The target is a GRAM domain-containing protein from Macrococcus.

Target sequence: MDYTGQSIAANYIQGFEGVGGKLHFSEDGMEFRPHSINIQKPTPFIPYKEIKTISKRNTLGLVPNGILVTTINNDEHKFVVYKRQNIIAFLQQKQH

Starting antibody Fv, numbered sequentially along each chain: VH: QVQLVQSGAELKKPGSSVKVSCKASGYTSTNFAFNWVKQAPGQGLEWIGRIDPEKGTAHYNQDFKDKATLTVDKSTNTAYMELSSLRSEDTAVYYCARQEDLFLLDWGQGTLVTVSS VL: DIQMTQSPSTLSASVGDRVTITCKASENIFVFLSWYQQKPGKAPKLLIYGASILQTGVPSRFSGSGSGTDFTLTISSLQPDDFATYYCGQSAGTPWTFGQGTKVEVK

Here is the predicted structure of the unmutated complex.
Amino acid sequence: MDYTGQSIAANYIQGFEGVGGKLHFSEDGMEFRPHSINIQKPTPFIPYKEIKTISKRNTLGLVPNGILVTTINNDEHKFVVYKRQNIIAFLQQKQH
Amino acid sequence: QVQLVQSGAELKKPGSSVKVSCKASGYTSTNFAFNWVKQAPGQGLEWIGRIDPEKGTAHYNQDFKDKATLTVDKSTNTAYMELSSLRSEDTAVYYCARQEDLFLLDWGQGTLVTVSS
Amino acid sequence: DIQMTQSPSTLSASVGDRVTITCKASENIFVFLSWYQQKPGKAPKLLIYGASILQTGVPSRFSGSGSGTDFTLTISSLQPDDFATYYCGQSAGTPWTFGQGTKVEVK
């Protein structure tokens, strides 16, 4: 399944804060765009070639809705998405 | 058993300030935050903000950024909320609540703050 | 800000009734929705988190459902202890916001 050129609903979790927005997938990486842009809110862009690991992450260990993307410099990016298995498979394809 | 115990009721005059405490006991997890919630008489719930006890960093509802100041004493596992320049509309019960991940799991008993001439 | 709208505001019911309370979010909050029960003079008590997960010690007659924007709290057979005010609250975005509450009272 190819998500290139698509945007999907996502929640970006940073510390104790969730931020609603969309993940956009370009040729070179993925970008999180918050719904309400605030000067304090990051809009991370994660190049596919910088992705180290992609794994499932359950909220409170119980809610099976999240993914964890770790970069080669050990930054962690926590997202909540629908159909996370599809997103994981796509990102694993792009890591090559 | 996790408990959040808040300081007692306060009767204050307009223009003064008040500091409410919230002591957590029964756990030592580093993955929690203290949250504060206002409930005016006969009204619903309004989120004031949160503070990370490990980092001491606070985040505020914009509506409360000039009213409330959140601090924490890590050594006693106690959070504080100071309300400044009190007015009659600040009369409310103030709750602290413990956040893990994105959920409020435990609530303190509440502190009534009454602002009266 | 994400607005949370509960329906109804007040509900009259008898012991044994099936009670349904709805909560609608102004934007997608996935399952970052909690339900709270509050009795007069008491703190709110968490019933359900993650839209559908029952907190420890909460009776199984309480259930939650929904994802995205539309959520439901159901009490399958109302008990005398269940007359209270119920709030939904979202944690998908700052500031966290609550519904206006639903008072469940004796018919």

All structures and binding effects here are model predictions, and experiments might show something different.

## Candidate 1

Heavy L102M/light T94N changes a leucine resting on target I13 and E17 and a threonine against E17. The pair is predicted to be advantageous and becomes the incumbent. M102 also reaches target T59, while N94 hydrogen-bonds to E17 and heavy R50 gains a salt bridge to it. Longer reach and better polar pairing may both contribute.

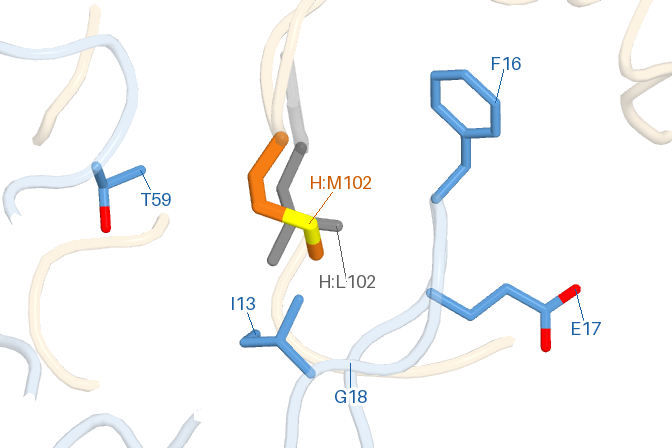
Heavy L102M near target I13, E17 and T59, with the old side chain gray, the new one orange and the target blue. Dashes in these pictures mark polar contacts in a single prediction; the text counts only contacts that most of the models share.

## Candidate 2

Heavy F103V/light E27T/light A92Q alters a ring lying on target T59 and L60, a glutamate grazing H35, and an alanine whose backbone bonds to N11. The result is far inferior by the score. Q92 keeps that bond, but V103 and T27 lose steady contact. Valine is probably too short to cover the L60 loop.

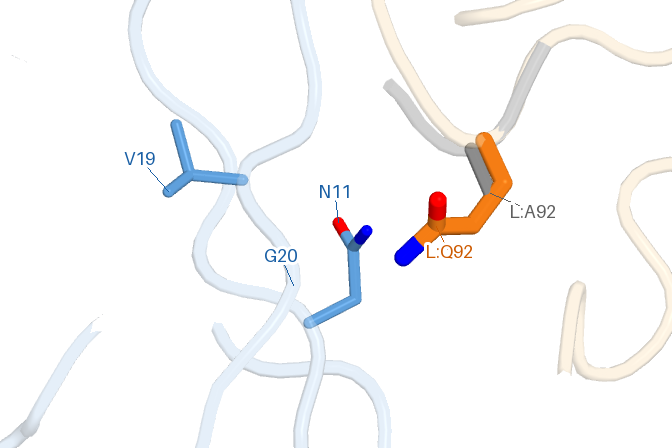
Light A92Q with target N11, V19 and G20.

## Candidate 3

In heavy L105I/light N28S, the leucine touches target L60, and the asparagine both bonds to and leans on Y82. Together the mutations are predicted to be very damaging. I105 leaves L60, and S28 retains only the hydrogen bond, suggesting that even conservative swaps can cost useful packing.

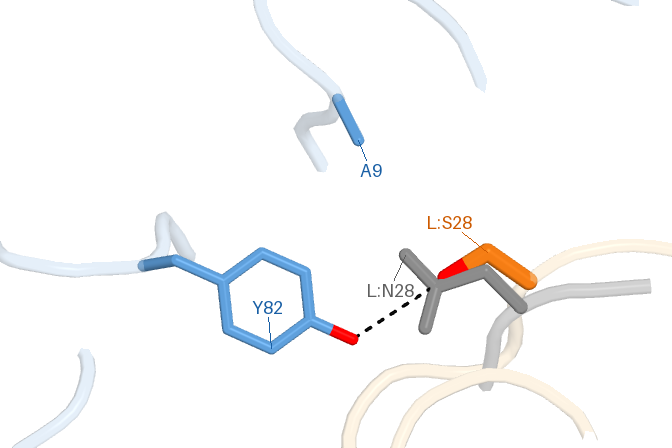
Light N28S beside target A9 and Y82.

## Candidate 4

Light N28W/F30I/A92Y replaces the partners of target Y82 and N11, along with a phenylalanine spanning A9–N11 and V80–Y82. By the score, it is far inferior. Y92 adds hydrogen bonds to target A10, G21 and H35, but W28 loses Y82, and I30 holds only A9, A10 and Y82. The new bonds apparently cannot repay the lost coverage.

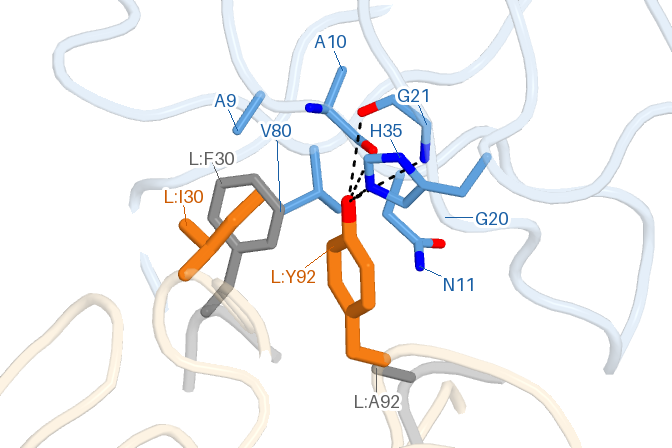
Light F30I/A92Y among target A9, A10, N11, G21, H35 and V80.

## Candidate 5

Light F32R/G50A/A92V changes a ring against target N11 and V80, a glycine just reaching V63, and the alanine bonded to N11. This is predicted to be severely damaging. The complex cannot be modelled with confidence, so contacts offer no explanation.

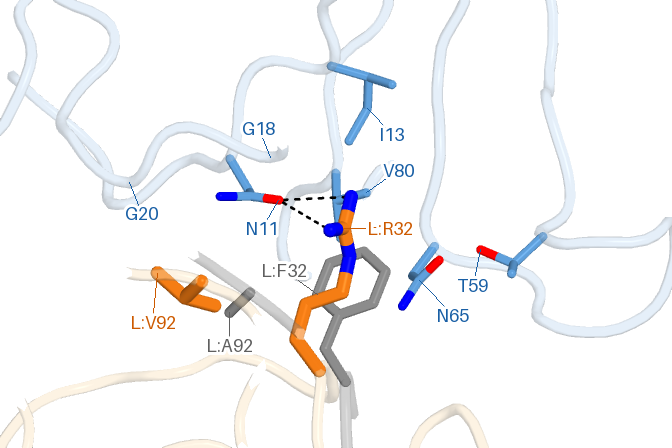
Light F32R/A92V with target N11, G18 and V80.

## Candidate 6

Light G93D adds an acid where glycine only brushes target G18. It is predicted to be tolerated, scoring about level, and is not kept. D93 touches target V19, bonds to the G20 backbone and forms a salt bridge with K41. Weakened heavy-chain packing on F16, T59 and L60 may cancel those gains.

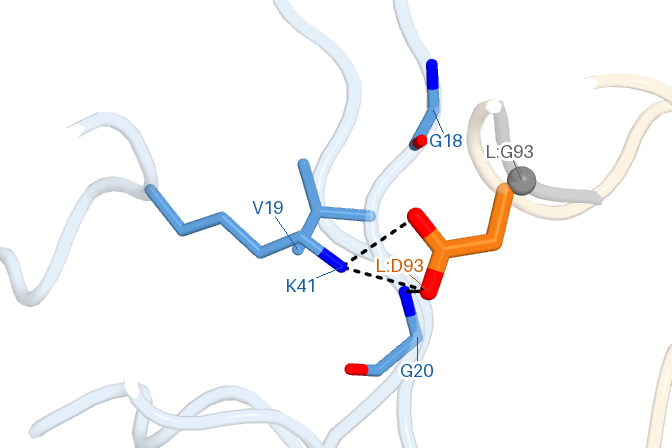
Light G93D near target V19, G20 and K41.

## Candidate 7

Light Y49E replaces a framework tyrosine lying against target L60. It proves inferior by the score. E49 still touches L60, but heavy E100 loses that leucine and heavy D101 loses its salt bridge to target R57. A charge probably suits this nonpolar loop less than a ring does.

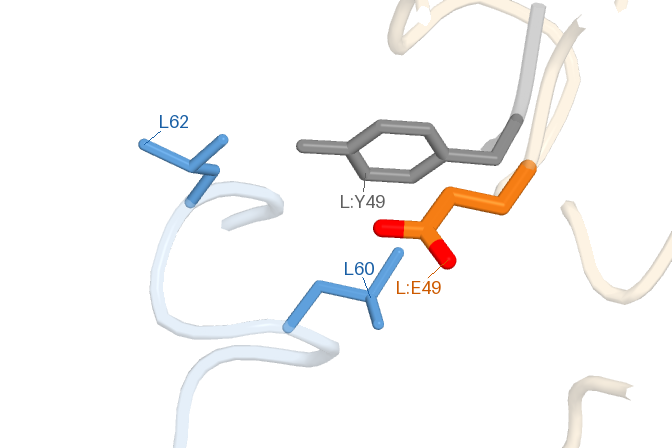
Light Y49E beside target L60 and L62.

## Candidate 8

Light G93F/N94Q enlarges the glycine near target G18 and lengthens the asparagine bonded to E17. The predicted effect is strongly damaging. F93 settles against target G20 and H35, but Q94 makes no hydrogen bond to E17, and heavy R50's salt bridge disappears. Leaving that carboxylate without these partners is a likely cost.

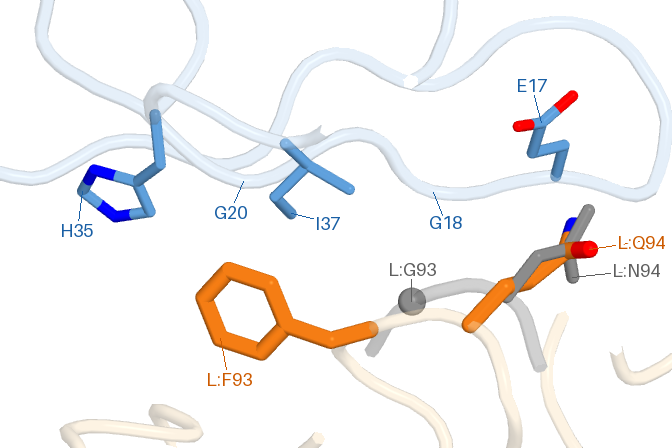
Light G93F/N94Q with target E17, G20 and H35.

## Candidate 9

Heavy F32Y adds a hydroxyl to a ring that hardly meets target F16. The mutation is predicted to be tolerated, with no real change, and the incumbent stays. Y32 is just as peripheral, which probably explains the indifference.

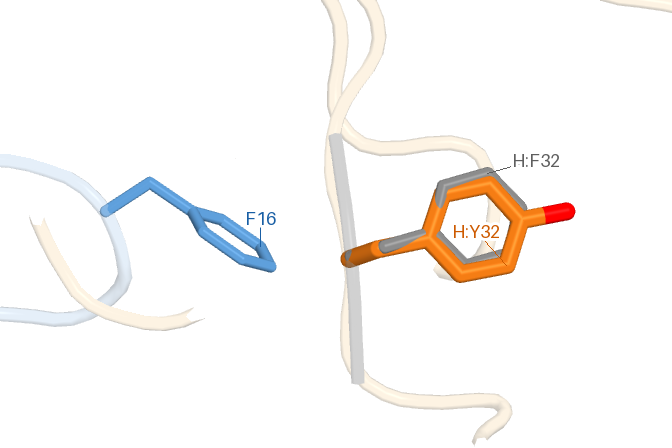
Heavy F32Y near target F16.

## Candidate 10

Heavy R50Y/light F32L/light W96I changes the arginine contacting target F16 and E17, the ring on N11 and V80, and a tryptophan skimming F16. Superior by the score, it becomes the incumbent. Y50 lies against F16 and E17 and hydrogen-bonds to E17 and Q40. L32 keeps only N11, and I96 has no steady contact. Heavy F103 and light Y49 both gain target V63, so the smaller side chains may let the interface settle differently, though no mutation is isolated.

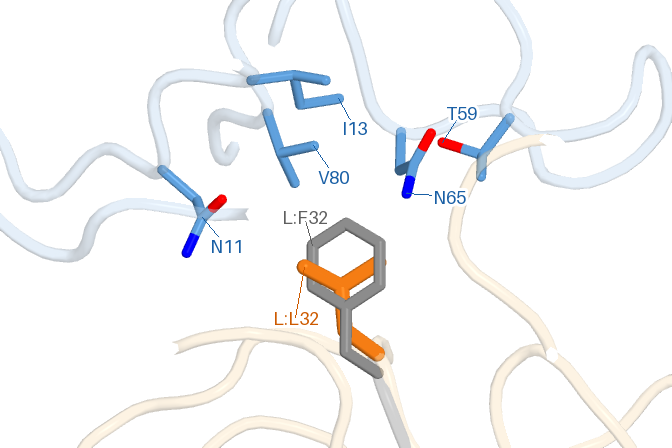
Light F32L with target N11, N65 and V80.

## Candidate 11

Heavy F32G/light F30V shrinks the ring at the edge of target F16 and the one spanning A9–N11 and V80–Y82. The pair is predicted to be highly damaging. V30 loses only N11, but heavy D101 gives up target R57, T59 and L60. Removing either ring might shift the fit enough to loosen CDR-H3's hold.

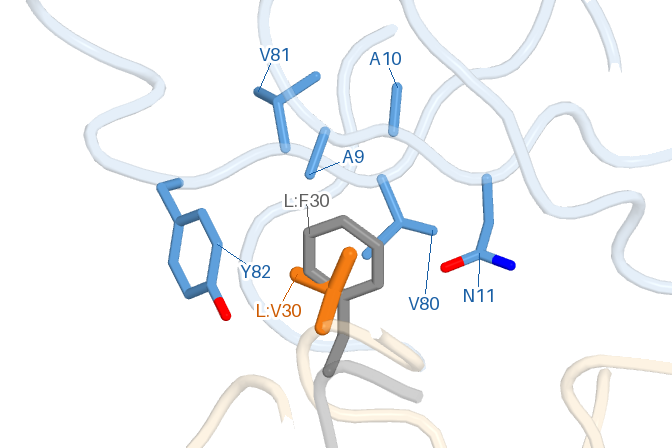
Light F30V against target A9–N11 and V80–Y82.

## Candidate 12

Heavy F32Y/Y50R/A58T alters the peripheral ring near target F16, the tyrosine bonded to E17 and Q40, and an alanine with no steady contact. It is predicted to be tolerated, roughly tying the incumbent without replacing it. R50 covers F16 and restores the E17 salt bridge, while Y32 stays marginal and T58 remains clear of the target. Either tyrosine or arginine seems able to serve at heavy 50.

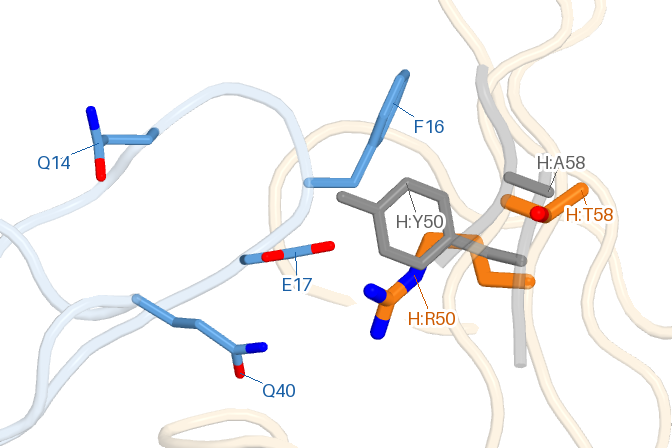
Heavy Y50R/A58T with target F16, E17 and Q40.

## Candidate 13

Heavy Y50R/light G93S/light N94T changes two hydrogen-bond partners of target E17 and the glycine beside G18. The score rates it inferior. R50 and T94 still pair with E17, and S93 makes only glancing contacts. However, light 94 and heavy M102 stop packing on E17, and light L32 leaves N11. Since Y50R was tolerated in candidate 12, the light mutations are the likelier cause.

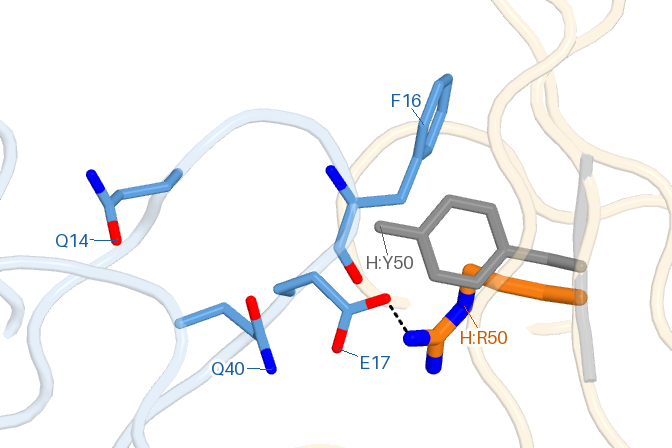
Heavy Y50R near target F16, E17 and Q40.

## Candidate 14

Light N28Q/F30L/L32D reworks the CDR-L1 residues facing target A9–N11 and V80–Y82. Its predicted effect is very damaging. Q28 keeps the Y82 bond and D32 bonds to N11, but L30 misses V81, and packing on T59, L62 and V63 thins elsewhere. Losing the ring or placing an acid near V80 could be responsible.

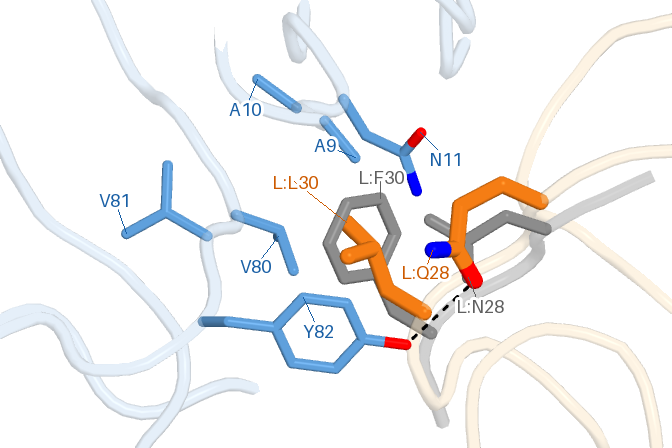
Light N28Q/F30L with target A9, N11, V81 and Y82.

## Candidate 15

Light A92V adds bulk where the backbone bonds to target N11. The mutation is predicted to be damaging. V92's backbone pairs with target G18 instead, light L32 loses N11, and light N94 loses E17. Glutamine and tyrosine preserved the N11 bond, so valine's branching near the backbone, more than its size, may displace CDR-L3.

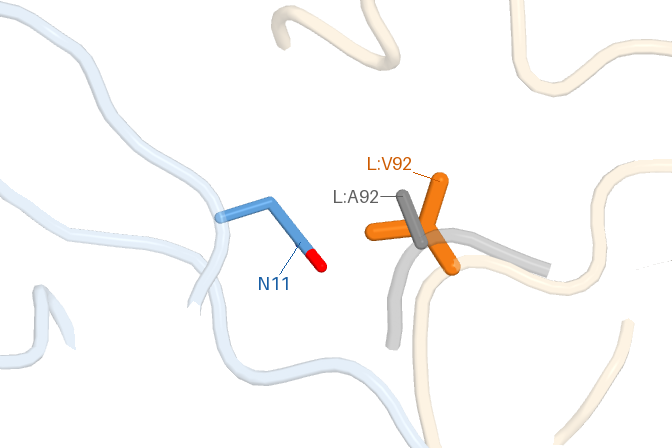
Light A92V beside target N11.

## Candidate 16

Light V31N replaces a valine in faint contact with target V63 and N65. It is predicted to be advantageous and becomes the incumbent. N31 rests against N65 and hydrogen-bonds to it, with no contacts lost elsewhere. An amide likely complements the target's amide in a way valine cannot.

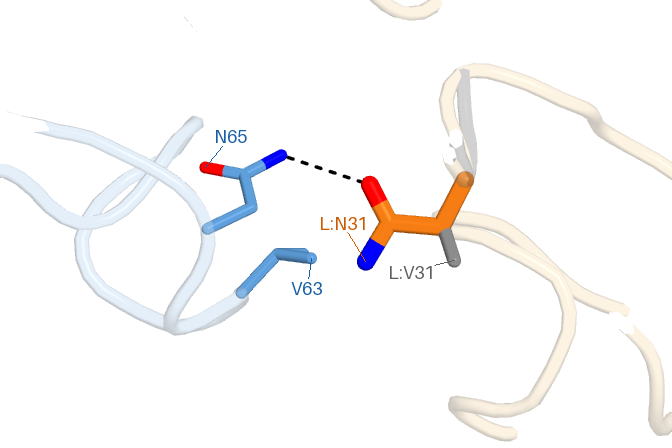
Light V31N near target V63 and N65.

## Candidate 17

Light S91R lengthens a serine that just reaches target G18. Predicted to be tolerated but no better, it is not kept. R91 lies along target F16 and E17 and bonds to the F16 backbone, while light N94 loses E17. One set of contacts appears to replace another.

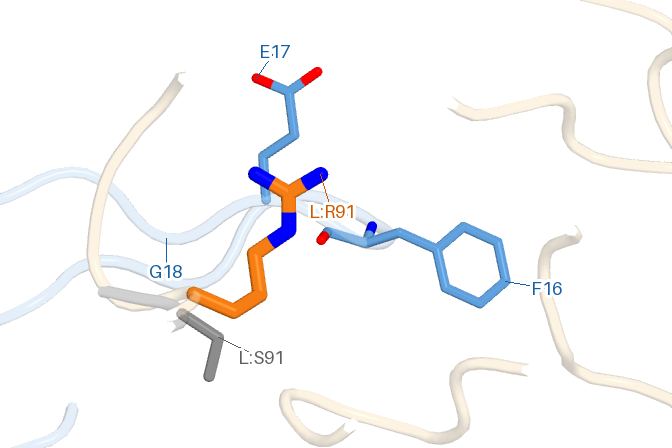
Light S91R with target F16, E17 and G18.

## The resulting design

Candidate 16 is the best overall, carrying heavy R50Y/L102M and light V31N/F32L/T94N/W96I. It is far superior to the start by the score, and its interface is modelled with confidence.

Final sequence: VH: QVQLVQSGAELKKPGSSVKVSCKASGYTSTNFAFNWVKQAPGQGLEWIGYIDPEKGTAHYNQDFKDKATLTVDKSTNTAYMELSSLRSEDTAVYYCARQEDMFLLDWGQGTLVTVSS VL: DIQMTQSPSTLSASVGDRVTITCKASENIFNLLSWYQQKPGKAPKLLIYGASILQTGVPSRFSGSGSGTDFTLTISSLQPDDFATYYCGQSAGNPITFGQGTKVEVK

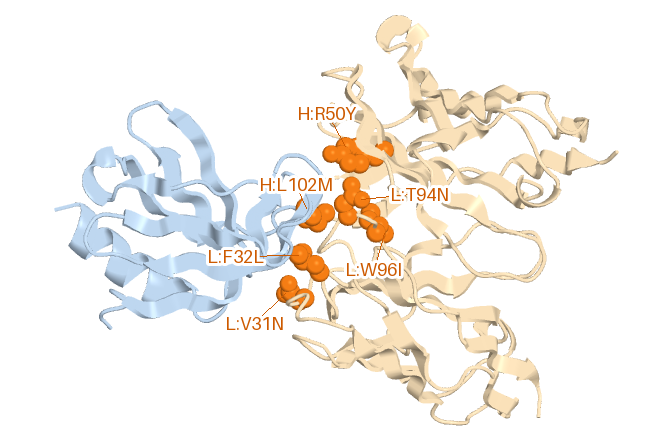
The final complex, with the target pale blue, the binder pale orange and side chains that differ from the start as orange spheres.

## What the predictions favor

Around target F16 and E17, the predictions favor close packing with hydrogen-bond donors for the acid. Heavy A33, Y50, D52, Q99 and the flexible, nonpolar M102 surround F16. Heavy Y50, heavy H59 and light N94 bond to E17, and arginine also appears workable at heavy 50.

The target's T59–V63 loop favors large hydrophobic partners, namely heavy F103, heavy L105 and light Y49, with the acidic heavy D101 pairing with R57 nearby. Target N65 favors an amide at light 31, the only gain traced to a single mutation.

Across target A9–N11 and V80–Y82, the favored set is an aromatic ring at light 30, asparagine at light 28, leucine or phenylalanine at light 32, and alanine at light 92 with its backbone bonded to N11. Every candidate that shrinks light F30 scores far lower, although each carries other mutations too.

The predictions argue against glutamate at light 49, valine at light 92 and, less directly, charges at light 32 or a smaller residue at heavy 103. Extra polar contacts at light 91 or 93 bring no predicted gain when existing contacts are lost in exchange.